Student: The target is a bacterial DUF2945 domain-containing protein: MSSFRAGDHVSWNAEAHRVTGFIIEICSADIDFNGLTHHATQHEPRYFIKPDNSDDIAIHSASALTKIDPGLL

The starting nanobody, numbered sequentially, is: QVQLQESGGGLVQPGGSLRLSCAASGSTFSILLMGWYRQPPGKQREWVATILRSGETSYADSVKGRFAISRDNAKNTVYLQMNDLKPEDTAVYYCNAFQDGSYSWGQGTQVTVSS

Predicted complex (target, then binder):
């Protein structure tokens, strides 16, 4: 079962590189974003992510994401 | 459900500016995003800009750098500031909102850019 939440720092693959960002919203129903329809369900939600080094919001399922431990300060 | 009312459309010369407003009323508690779409004459409706509940924004390539979407939470109102308007920006502009798995749409406001 996925345990991702808004505020989690995550990584995924983009263009053969690992990229990172923070989850900002979770959607459990089909939604149009940026002119495209993204399929989602309660069991397979879509995660909206603000990339650390881009202004372009990313959208992924849990299977594409890896949680990053923020570490201790 | 959410009710949406657009305003601020009109006739403007190329290079001019307009600010569109979209007032939301009803059950607005769970709105995840609001957006602007436009339908140019004889064309299909196309996406323009989105603002997420978190405040993050996104824009179509054709309007980046000229249009800005913003939100006033106290008024439950979203704005589209349109600068450096071009004839190809002529369209009916629609606001929408996504809440609880469904969309609500406004009735549209006409923007005409002509000399």

Tutor: The structures and effects we discuss are unverified predictions from a structural model.

Student: The binder's Leu33 touches target Ile31, and its Arg53, in CDR2, forms a salt bridge with target Glu25. Which direction does predicted affinity move with L33Y+R53A?

Tutor: Downward, and no reliable pose emerges. Alanine cannot pair with a charge, and tyrosine may crowd Ile31, but either change could be responsible.

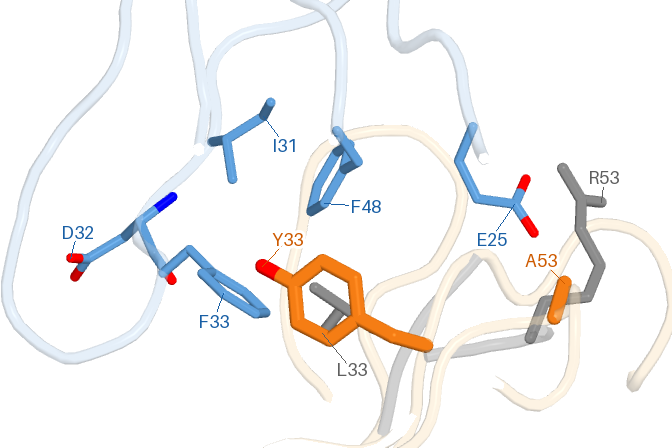
L33Y+R53A near target Glu25, Ile31 and Phe33, with old side chains gray, new ones orange and target residues blue. Dashes in these pictures mark polar contacts in a single prediction; only those that persist from model to model count as bonds in the text.

Student: Binder Ser58 hydrogen-bonds to target Asn34, while Tyr103, in CDR3, touches target Ile31 and bonds to the Asp32 backbone. Which way does modelled binding move with S58Y+Y103R?

Tutor: Downward, with the placement uncertain. A large ring replacing a small polar group, or a flexible charge replacing a ring, could disturb those bonds.

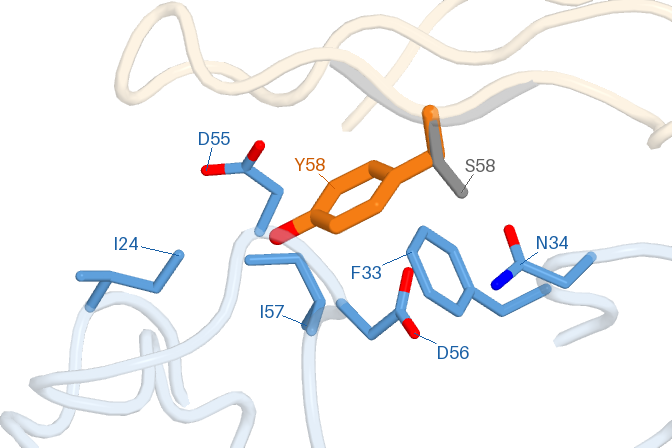
S58Y, overlaid on the earlier pose, near target Phe33 and Asn34.

Student: What happens to predicted affinity when L33M alone alters the CDR1 contact with target Ile31?

Tutor: It falls, and the pose is doubtful. Methionine is also hydrophobic, so its extra length or different shape may be the trouble.

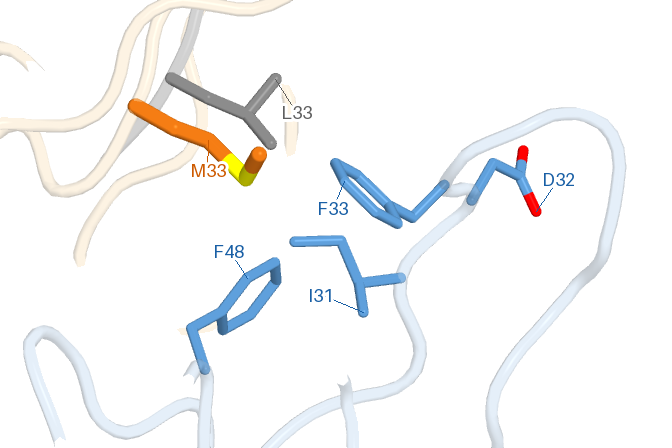
L33M near target Ile31 and Phe33.

Student: With R53V, at the salt bridge to target Glu25, is the binder expected to attach better?

Tutor: No, less well, and without a dependable pose. This lone change suggests that the arginine's reach and positive charge matter. The starting design remains the incumbent.

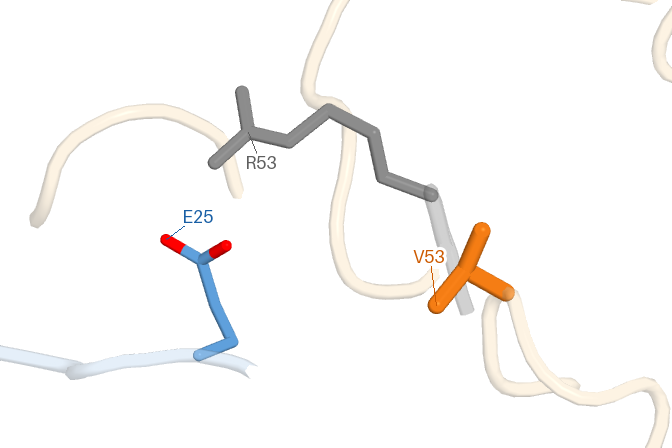
R53V beside target Glu25.

Student: In CDR2, Ser54 only grazes target Ile24 and Glu25, and Glu56 lies against target Lys50 and Ile57. Where does predicted affinity go with S54Q+E56Y?

Tutor: Sharply upward, making this the incumbent. Gln54 rests against Ile24 and Glu25, hydrogen-bonding to the former's backbone and to the latter. Tyr56 keeps the old contacts and adds target Ile24 and Asp55. Glutamine's reach and a ring covering two isoleucines probably help, though their shares are unknown.

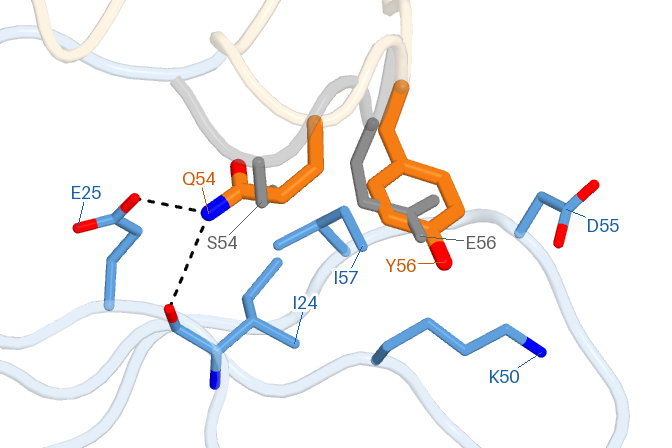
S54Q+E56Y among target Ile24, Glu25, Lys50, Asp55 and Ile57.

Student: Tyr56 now covers that target patch, and Ser58 still bonds to target Asn34. Which direction does computed binding move with Y56D+S58L?

Tutor: Steeply downward, with no trustworthy pose. Aspartate gives up the ring and may repel target Asp55, while leucine's side chain cannot hydrogen-bond.

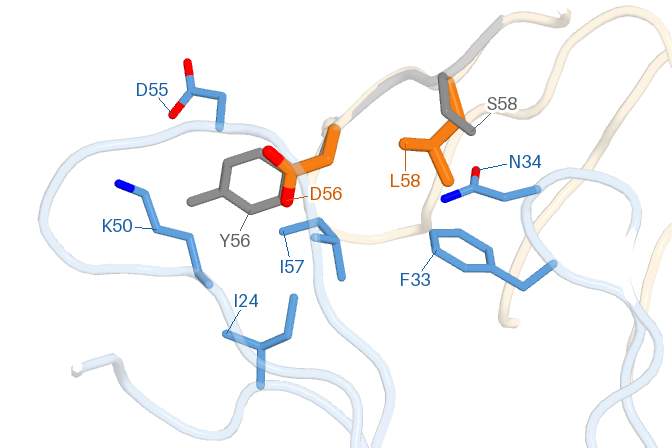
Y56D+S58L, overlaid on the earlier pose, near target Asn34, Lys50 and Asp55.

Student: Binder Leu32 touches target Glu25, and Leu52 sits against target Phe33, Phe48 and Ile57. What happens to modelled affinity with L32H+L52N?

Tutor: It falls a long way, and the pose is unresolved. Polar asparagine seems ill suited to that oily cluster, although the histidine may also contribute.

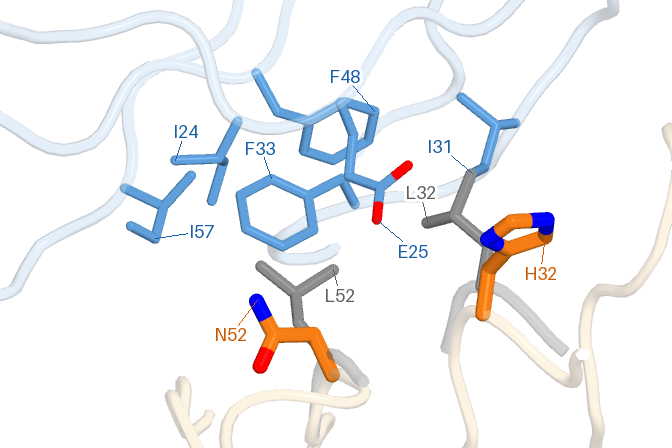
L32H+L52N, overlaid on the earlier pose, near target Glu25, Phe33 and Phe48.

Student: Is attachment predicted to improve with L32Y+Y56G, which alters the contacts with target Glu25 and the Ile24–Ile57 patch?

Tutor: No, it is far weaker, with no convincing placement. Glycine leaves nothing to cover the isoleucines, and tyrosine at binder position 32 may be too bulky.

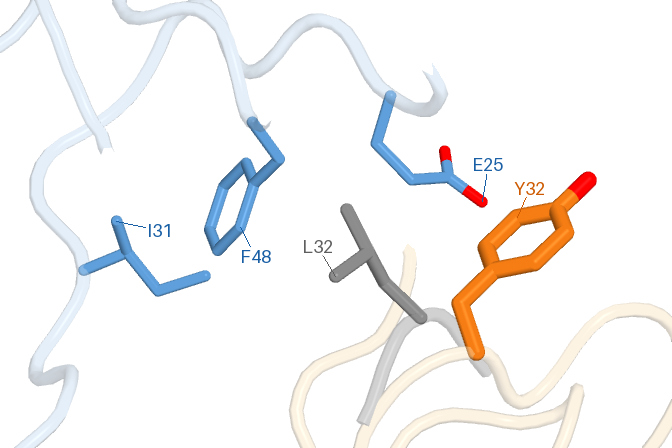
L32Y, overlaid on the earlier pose, near target Glu25, Ile31 and Phe48.

Student: Back to Leu33 on target Ile31 and Ser58 on target Asn34. Which direction does expected affinity move with L33M+S58P?

Tutor: Far downward, and the pose is unreliable. The methionine was already unfavorable alone, and proline removes a hydroxyl while constraining the backbone.

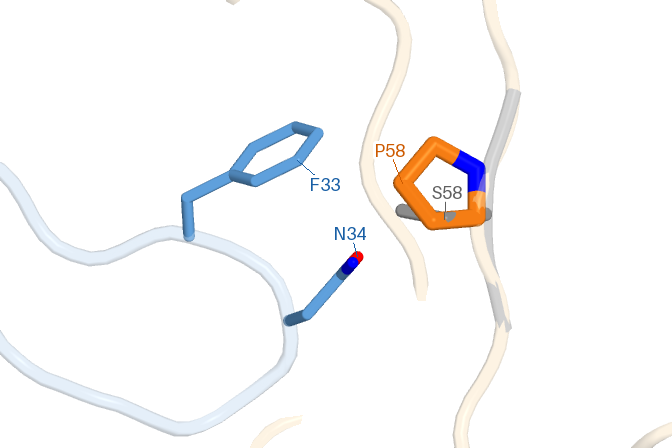
S58P, overlaid on the earlier pose, beside target Phe33 and Asn34.

Student: And which way does predicted binding move with L33P+S58N, at those same contacts?

Tutor: Strongly downward, again without a clear pose. Asparagine can still hydrogen-bond, but perhaps not with serine's geometry, and proline may distort the end of CDR1.

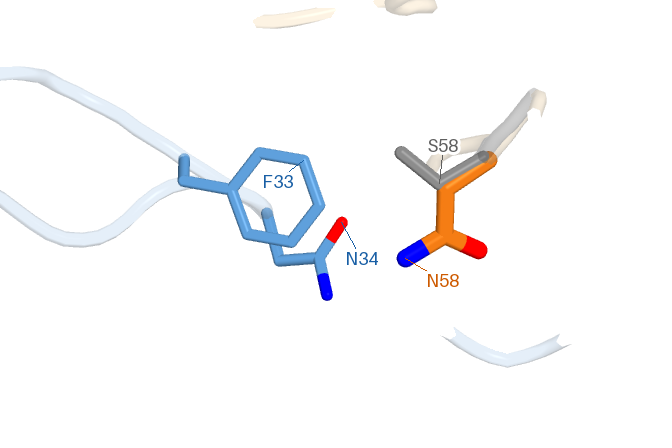
S58N, overlaid on the earlier pose, beside target Phe33 and Asn34.

Student: Tyr56 contacts target Lys50 and its neighbors, and Tyr103 meets target Ile31 and Asp32. What happens to computed affinity with Y56R+Y103F?

Tutor: It drops heavily, leaving the placement in doubt. Arginine brings a positive charge near Lys50, and phenylalanine lacks a side-chain donor for the Asp32 backbone. Either could matter.

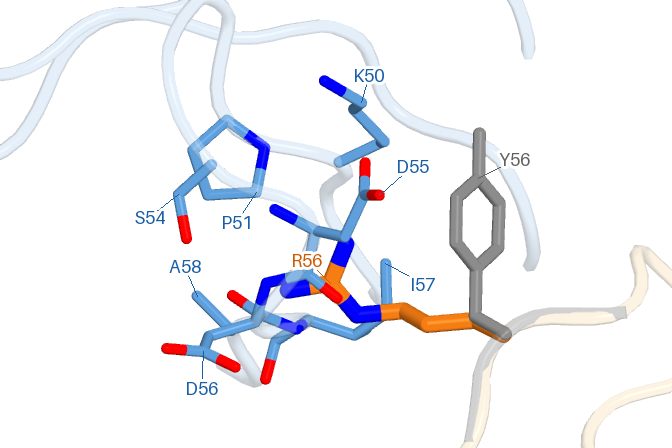
Y56R, overlaid on the earlier pose, near target Lys50, Asp55 and Ile57.

Student: Take Arg53, paired with target Glu25, and Tyr56 on its patch. Is the binder expected to attach better after R53T+Y56W?

Tutor: No, much less well, with no credible pose. Losing the salt bridge could account for it, so we cannot tell whether tryptophan alone would fit.

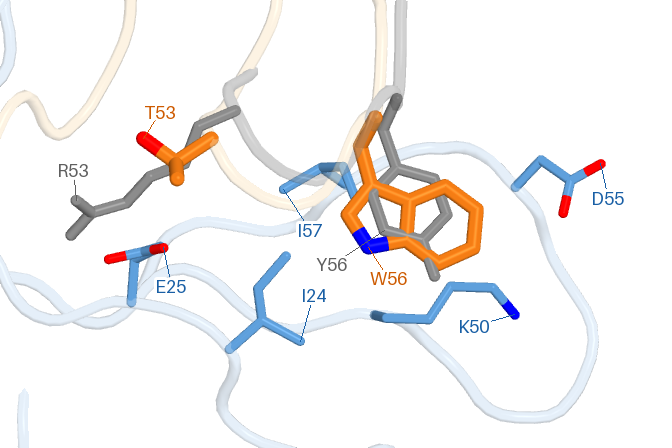
R53T+Y56W near target Ile24, Glu25, Lys50 and Ile57.

Student: Gln54 bonds to target Ile24 and Glu25, beside Tyr56 on Ile24 and Ile57. Where does modelled affinity move with Q54S+Y56I?

Tutor: A long way down, and the pose is uncertain. Serine is probably too short for those bonds, and isoleucine, though hydrophobic, lacks the ring's breadth.

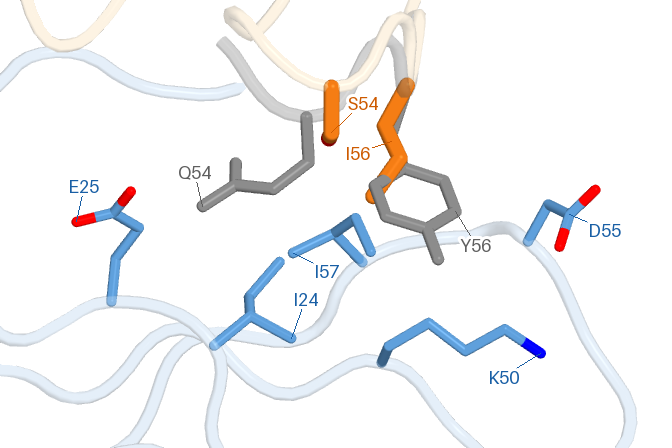
Q54S+Y56I, overlaid on the earlier pose, near target Ile24, Glu25 and Ile57.

Student: Tyr103 touches target Ile31 and bonds to the Asp32 backbone. Which direction does predicted binding move with Y103H?

Tutor: Upward, so it joins the incumbent. His103 keeps both contacts and now also packs against Asp32, while binder Thr50 gains a hydrogen bond to target Asn34. A smaller ring that still donates a bond may sit more snugly.

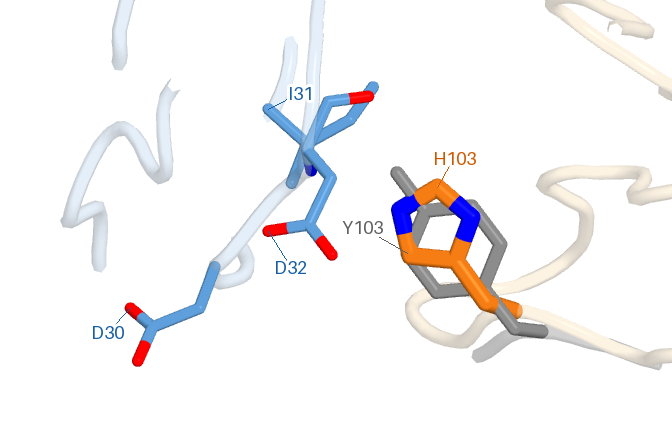
Y103H beside target Asp30, Ile31 and Asp32.

Student: Besides that bond to target Asn34, Thr50 rests on target Phe33. What happens to expected affinity with T50K?

Tutor: It falls steeply, with no dependable pose. This lone change suggests little room for a long, charged side chain against Phe33.

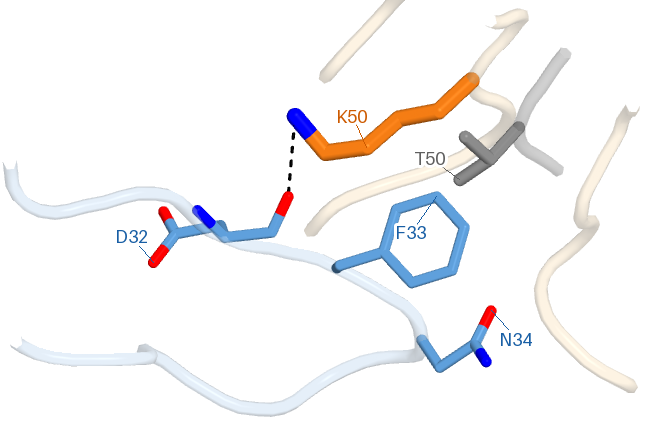
T50K near target Asp32, Phe33 and Asn34.

Student: Binder Leu33 now touches target Ile31 and Phe33, and Phe98, in CDR3, touches target Cys27, Asp30 and Ile31. Is attachment predicted to improve with L33A+F98I?

Tutor: Yes, it attaches better in the model, and both changes are kept. Ala33 only brushes Ile31, and Ile98 touches Ile31 alone. Elsewhere, binder Leu32 gains target Cys27, and framework Tyr37 packs and hydrogen-bonds with target Asp32. Binder Trp47 loses its contact with target Asn34, Thr50 its bond to Asn34, and Leu52 its contact with target Ile57. Smaller side chains may let the binder settle differently, but these trades do not fully explain the gain.

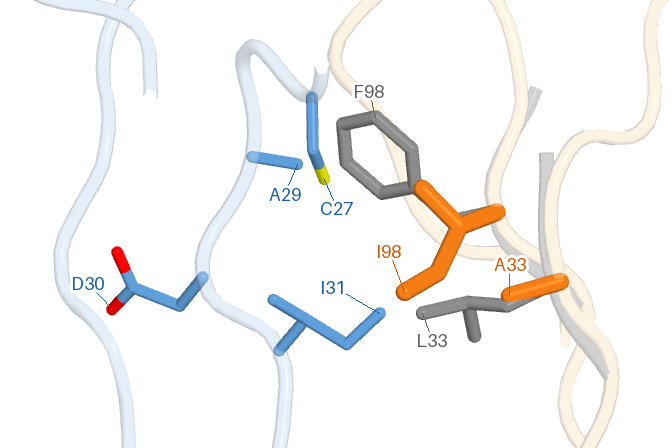
L33A+F98I near target Cys27, Asp30 and Ile31, with the old binder laid onto the new pose.

Student: Gln54 still bonds to target Ile24 and Glu25, while Ser102 hardly reaches target Ala29. Which direction does predicted affinity move with Q54M+S102F?

Tutor: Downward. Met54 touches Ile24 but loses both hydrogen bonds, and Phe102 makes only glancing contact with Ala29. The missing bonds are the likelier cause, though neither change is isolated.

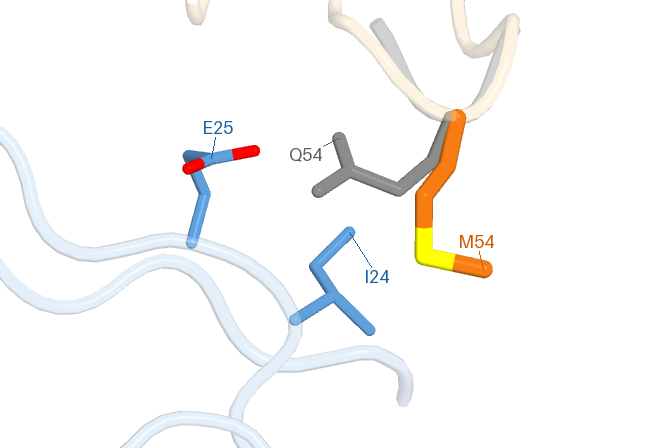
Q54M beside target Ile24 and Glu25.

Student: Which design comes out best?

Tutor: The incumbent, L33A+S54Q+E56Y+F98I+Y103H, which has a confident pose and is predicted to bind far better than the start: QVQLQESGGGLVQPGGSLRLSCAASGSTFSILAMGWYRQPPGKQREWVATILRQGYTSYADSVKGRFAISRDNAKNTVYLQMNDLKPEDTAVYYCNAIQDGSHSWGQGTQVTVSS

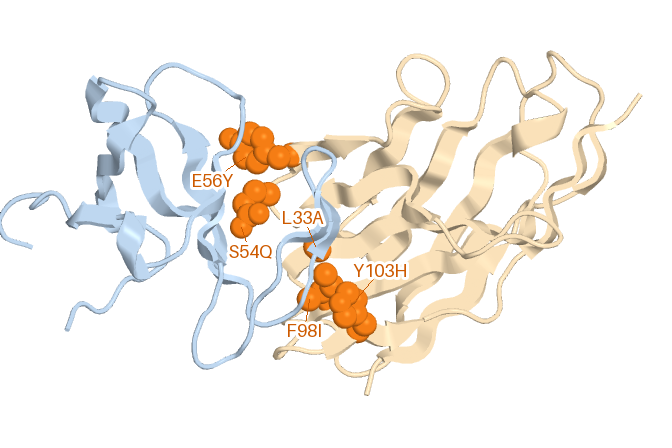
The final complex, target pale blue and binder pale orange, with side chains that differ from the start as orange spheres.

Student: So what does this target want from a binder?

Tutor: The predictions favor a CDR2 that mixes polar and hydrophobic contacts. Arg53 supplies a positive charge for target Glu25, Gln54 bonds to Glu25 and the Ile24 backbone, and Tyr56 spreads a ring over target Ile24, Lys50 and Ile57. Hydrophobic Leu52 meets target Phe33 and Phe48. Small, polar Thr50 and Ser58 also touch Phe33 and, in the final pose, bond to the target backbone at Asp32 and Asn34 respectively.

Around target Ile31, they favor less bulk, with Ala33 and Ile98 as a pair, plus His103, which ends up bonding to the target's Asp30 backbone. Binder Leu32 covers target Glu25 and Cys27, while framework Tyr37 and Trp47 meet target Asp32.

On single-change evidence, they argue against valine at binder position 53, methionine at 33 and lysine at 50. Replacing Leu32, Leu52, Gln54, Tyr56 or Ser58 also looks risky, but that evidence comes only from paired changes.